# Reshaping a minibinder against a bacterial ABC transporter domain

The binder covered a mixed surface on a bacterial ABC transporter domain-containing protein: a helix with exposed aromatic and aliphatic side chains, flanked by nonpolar and charged loops and a basic stretch of another helix.

Target sequence: MLEIINFSKSYKNGKRAVNNVSIKVNSGEIFAFIGHNGAGKTTTIKAIVGILEFDEGDILIDGDSINIDPIKCKRKIAYIPDNPDIYEALTGIQYLNFIADIYKVSKEERERLIKLYSEKFELTSALGDLISSYSHGMKQKLVIISALLHRPKLLILDEPFVGLDPKASHILKEEMKKLCSEGVAIFFSTHVLEVAEKLCDKVAIIKDGNIVSQGKMDEVKGNSSLEDIFMELIDNE

Starting binder, 73 residues: MSYENLVYYLPYLQQAPPVLAEAPSMKRYLELLERLANTDDPEERERLFEQIMEVAEVIKEEYKEYDEEEESR

Binder helices 1 and 2 met the target around Y87, F98, I102 and Y103, while helix 3 reached target Y11, K15, K46 and E53. Every binding outcome here came from a prediction, as did every structure; nothing was measured. Each design was built on the reference, the best sequence so far, and its replacements were carried forward only if it scored above that reference.

## 1. E4Q and Y63W

E4Q with Y63W left predicted affinity about the same. Binder Q4 kept the backbone hydrogen bond to target R75 and added a hydrogen bond to target K104. In helix 3, tryptophan lay against target I51 as tyrosine had, so the larger ring found no new partner.

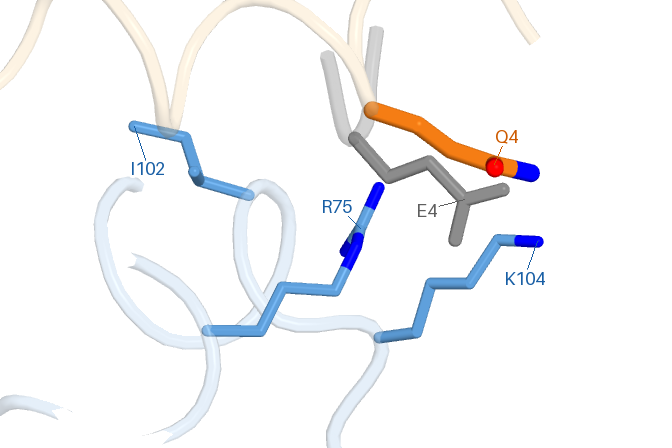
E4Q beside target R75, I102 and K104, with the old side chain gray, the new one orange and target residues blue. In every panel, a dashed line is a polar contact in that particular model; a bond that most other predictions lack is treated as absent in the text.

## 2. K64I and E71Q

The K64I, E71Q design scored level with the reference. Helix 3 gave up its salt bridges to target E53 and K15, while binder Y63 and D67 gained hydrogen bonds to target K46 and Y11, respectively. These may have compensated, or the bridges may have been worth little in competition with water.

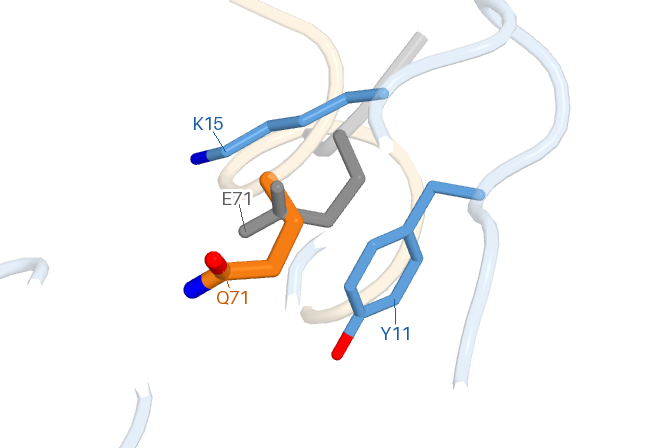
E71Q with target Y11 and K15.

## 3. L30K and L33V

With L30K and L33V, predicted affinity rose, and this design became the reference. In helix 2, binder L30 had rested against target I86; lysine instead hydrogen-bonded to that residue's backbone and formed a salt bridge with target D85. The smaller binder V33 retained target Y87 and F98 but lost L90.

Elsewhere, binder Q14 gained a backbone hydrogen bond with target D85, and binder E34 met target A89. Lysine plausibly suited this loop's acidic side chain and available backbone, although neither replacement was tested alone.

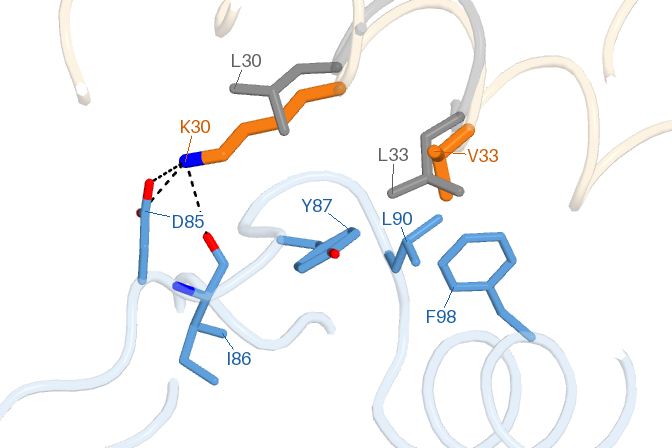
L33V and L30K among target D85, I86, Y87, L90 and F98.

## 4. Y3I, P17L and F49A

Y3I, P17L and F49A together came out ahead in the prediction and were carried into a new reference. Near the start of helix 1, binder I3 kept tyrosine's contact with target D101 and added F98. Binder L17 settled against target D85 and Y87, where proline had made no lasting contact. Position 49 in helix 3 had no consistent target partner before or after.

Extra nonpolar packing against the target's aromatic rings is a reasonable explanation, but the credit could not be divided. The gain came despite the loss of the salt bridge between binder K30 and target D85.

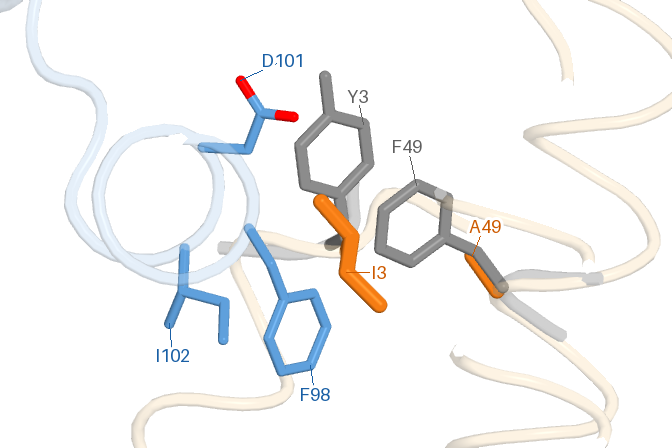
Y3I and F49A, shown with target F98, D101 and I102.

## 5. L10Y and Y29E

Combining L10Y with Y29E made no clear difference to predicted affinity. Binder L10 had touched target I99 and Y103; tyrosine touched I99 and I102 and hydrogen-bonded to target Y95. In helix 2, glutamate preserved both the packing and the hydrogen bond with target Y87. Binder P11 lost packing, possibly offsetting the new bond.

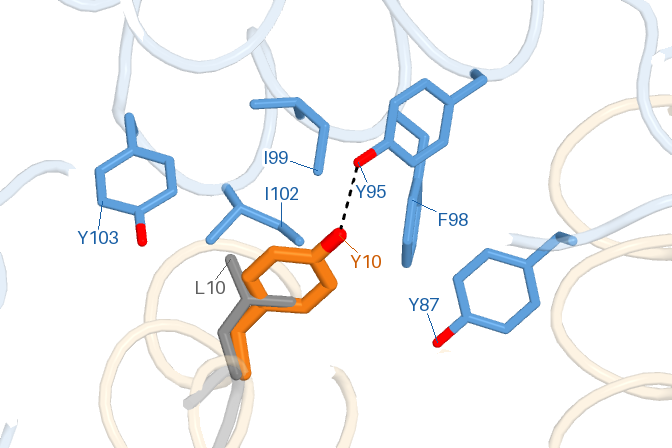
L10Y among target Y95, I99, I102 and Y103.

## 6. L10I and Y12M

The modelled interface was about as good after L10I and Y12M, both in helix 1. Isoleucine stayed on the target's hydrophobic patch, exchanging I99 for I102 while keeping Y103. Methionine only grazed target I51, which binder Y12 had leaned against, suggesting that this aromatic contact was dispensable.

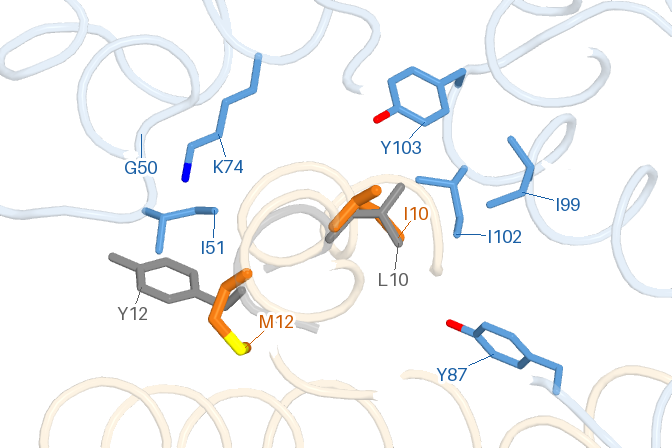
L10I and Y12M near target I51, I99, I102 and Y103.

## 7. L10S, Y12T and E71R

A design carrying L10S, Y12T and E71R roughly tied with the reference. Binder S10 traded leucine's packing for a hydrogen bond to target Y103, and binder T12 scarcely reached target I51. Binder R71 stayed on target Y11 but lost the bridge to K15 and approached the like-charged K46. The contacts did not explain why these apparent losses cost so little.

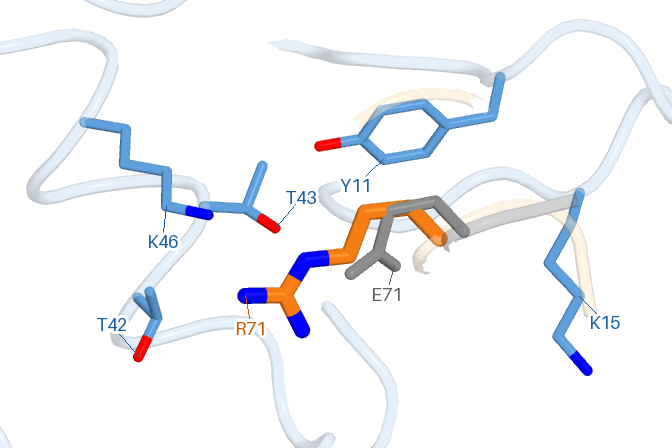
E71R with target Y11, K15 and K46.

## 8. E4Q, Q15K and Y29M

Predicted affinity held steady with E4Q, Q15K and Y29M. Binder Q4 again hydrogen-bonded to target K104. Lysine at binder position 15 kept glutamine's packing against target I51 and Y79, but swapped the hydrogen bond to Y79 for a salt bridge with target D82. Binder M29 touched target Y87 without tyrosine's hydrogen bond. Polar gains and losses may have cancelled.

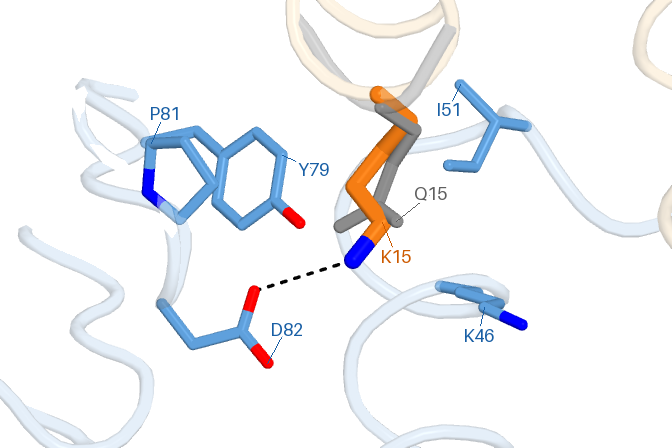
Q15K beside target I51, Y79 and D82.

## 9. Y29M, D67Y and E71V

Y29M, D67Y and E71V scored on a par with the reference. Binder M29 made only marginal contact with target Y87. Binder Y67 replaced the salt bridge to target K46 with packing against Y11, K46 and L52, plus a hydrogen bond to Y11. Binder V71 kept target Y11 but lost the bridge to K15. Exchanging charge pairs for packing along helix 3 brought no evident advantage in this combination.

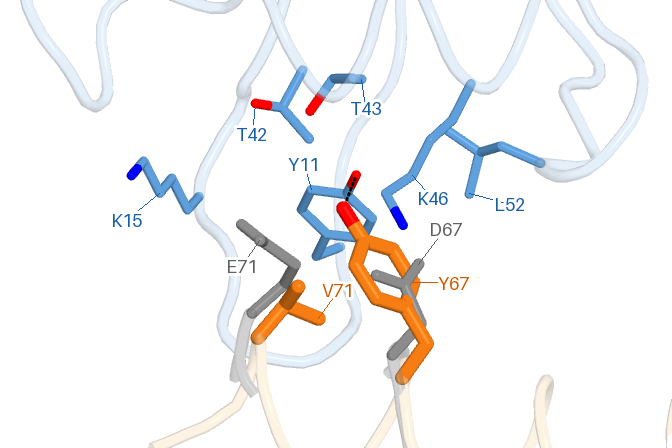
D67Y and E71V near target Y11, K15, K46 and L52.

## 10. E4K and K64N

The prediction hardly moved for E4K with K64N. Binder K4 placed a positive charge near target K104 but kept the backbone hydrogen bond to target R75, which needs no particular side chain. Binder N64 lost the salt bridge to target E53 and only brushed I51. As in design 2, that bridge appeared expendable.

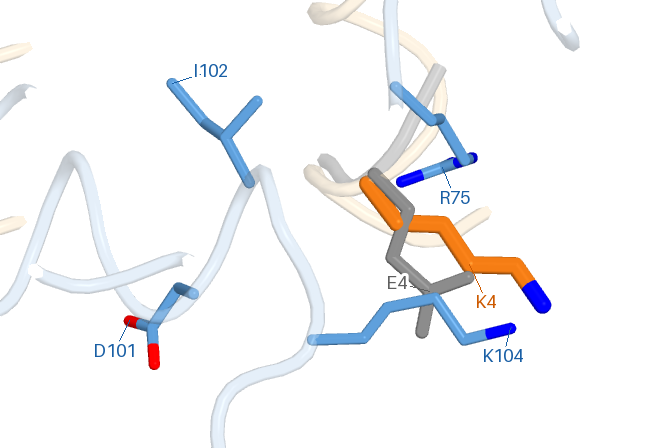
E4K alongside target R75 and K104.

## 11. V7F, E34D and E71F

Predicted affinity fell with V7F, E34D and E71F, and the reference was retained. Binder F7 kept valine's contacts with target K74, R75 and Y103 and added I71. However, its helix 1 neighbours E4, Y8 and P11 lost contacts with target R75, I71 and K74, respectively. The shorter binder D34 largely withdrew from target A89, while binder F71 lay against target Y11 and A17 without the bridge to K15.

The bulky ring at position 7 may have disturbed the seating of helix 1, though the other replacements could also have contributed.

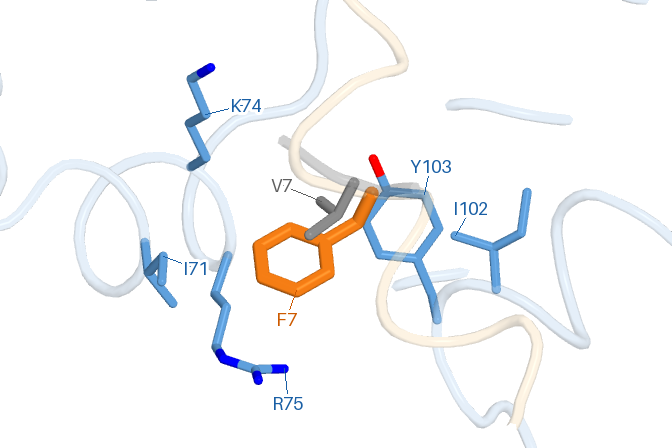
V7F among target I71, K74, R75 and Y103.

## 12. L10M and L17M

L10M and L17M were expected to leave affinity essentially unchanged. Binder M10 shifted from target I99 to I102 while keeping Y103. Binder M17 added target I86 to leucine's contacts with D85 and Y87. Flexible, nonpolar methionine apparently did much the same job as leucine at both sites.

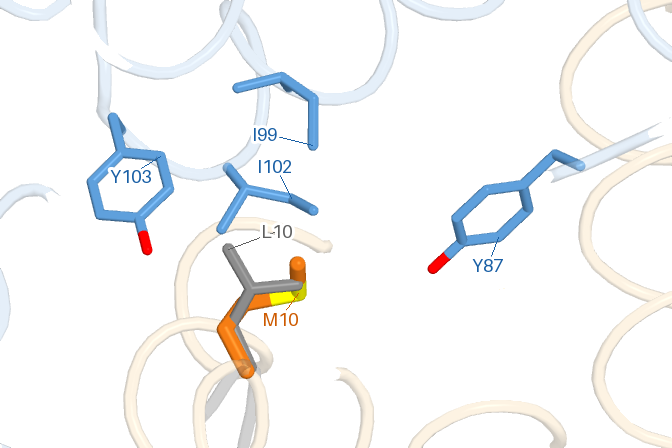
L10M with target Y87, I99, I102 and Y103.

## 13. Q15A and E71Q

Pairing Q15A with E71Q produced neither a clear gain nor a clear loss in the prediction. Alanine gave up the packing and hydrogen bond with target Y79 and most contact with I51, while binder Q71 lost the bridge to target K15. Binder Q14 shifted its packing from target P81 to Y79, perhaps covering for its shortened neighbour.

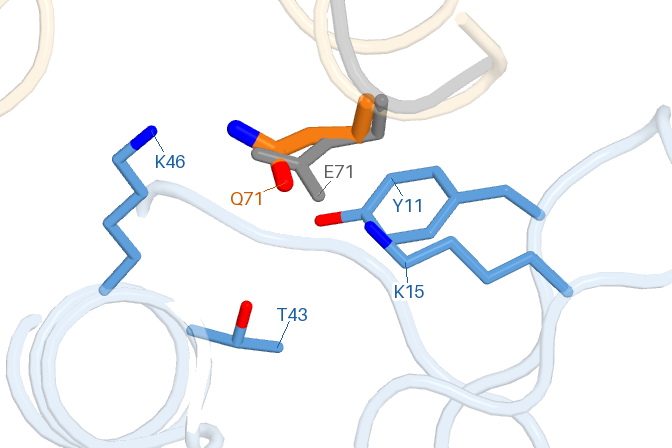
E71Q near target Y11, K15, T43 and K46.

## 14. E4V and L6V

The E4V, L6V design scored about the same as the reference. Binder V4 preserved glutamate's contacts with target R75 and K104. Binder V6 still reached target I102, but both it and binder I3 lost F98. Packing on that ring from helix 1 therefore seemed inessential here, perhaps because helix 2 also covered it.

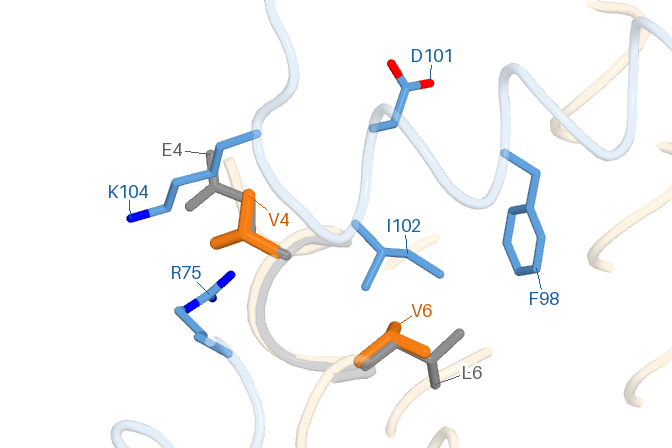
E4V and L6V beside target R75, F98, I102 and K104.

## 15. I3N, E4D and A37L

With I3N, E4D and A37L the modelled interface deteriorated, so none was kept. Polar binder N3 lost isoleucine's packing against target F98 and D101. Binder D4 formed salt bridges with target R75 and K104 in place of glutamate's backbone hydrogen bond and packing. In helix 2, L37 reached beyond target Q94 to L90 and F98, while binder L36 lost F98.

A polar residue beside the hydrophobic patch, crowding by the new leucine or a shifted backbone could each have outweighed the added salt bridges.

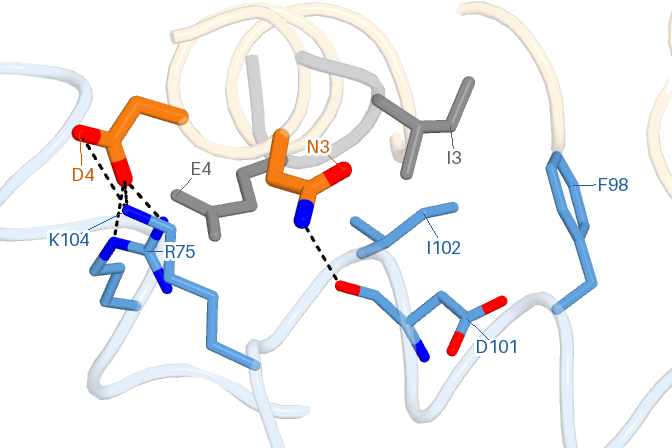
E4D and I3N with target R75, F98, D101 and K104.

## 16. K30R and E71M

K30R plus E71M left predicted affinity close to that of the reference. Binder position 30 remained peripheral, with lysine skimming target Y87 and arginine skimming D85. Binder M71 kept target Y11 and lost the bridge to K15, again without apparent cost.

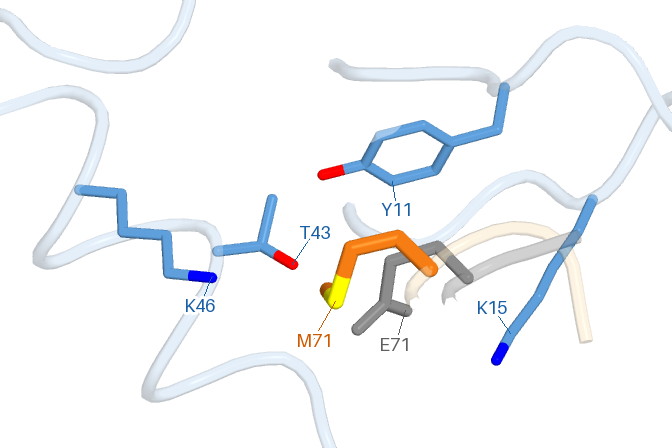
E71M beside target Y11, K15, T43 and K46.

## What the predictions favor

Design 4 was the best overall, carrying Y3I, P17L, L30K, L33V and F49A. It scored far above the starting binder, and its interface was predicted with confidence.

Final binder: MSIENLVYYLPYLQQALPVLAEAPSMKRYKELVERLANTDDPEERERLAEQIMEVAEVIKEEYKEYDEEEESR

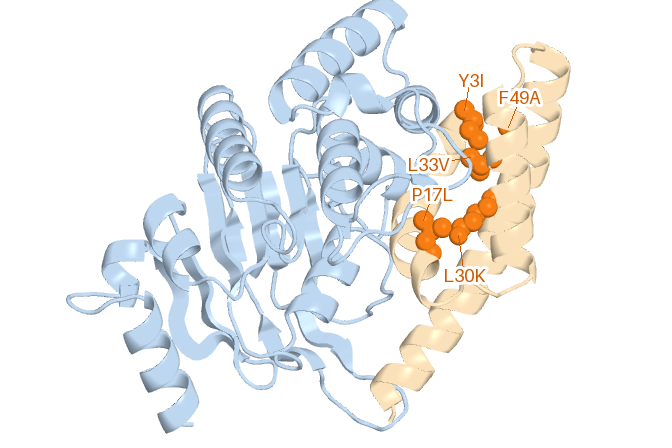
The final complex, with the target pale blue, the binder pale orange and side chains that differ from the start as orange spheres.

The predictions favor nonpolar coverage of the target helix bearing F98, I99, I102 and Y103, supplied by binder I3, L6, V7, L10, V33 and L36, with leucine or methionine at binder position 17 reaching the target's D85 to Y87 loop. Modest aliphatic side chains appear suitable, although position 10 also accepted tyrosine and serine. Binder K30 and A49 arrived in improved designs but ended without firm target contacts, so their own contributions remain uncertain.

The polar rim was permissive. Binder position 4 accepted glutamine, lysine and valine, each retaining the backbone hydrogen bond to target R75. Binder positions 12, 15, 29, 63, 64, 67 and 71 also varied without clear effect.

The replacements to be wary of are added bulk at binder positions 7 and 37 and a polar residue at position 3. These cautions are inferences, since each came with other replacements. Extra salt bridges did not reliably raise predicted affinity, and a new contact is best judged together with what its neighbours lose.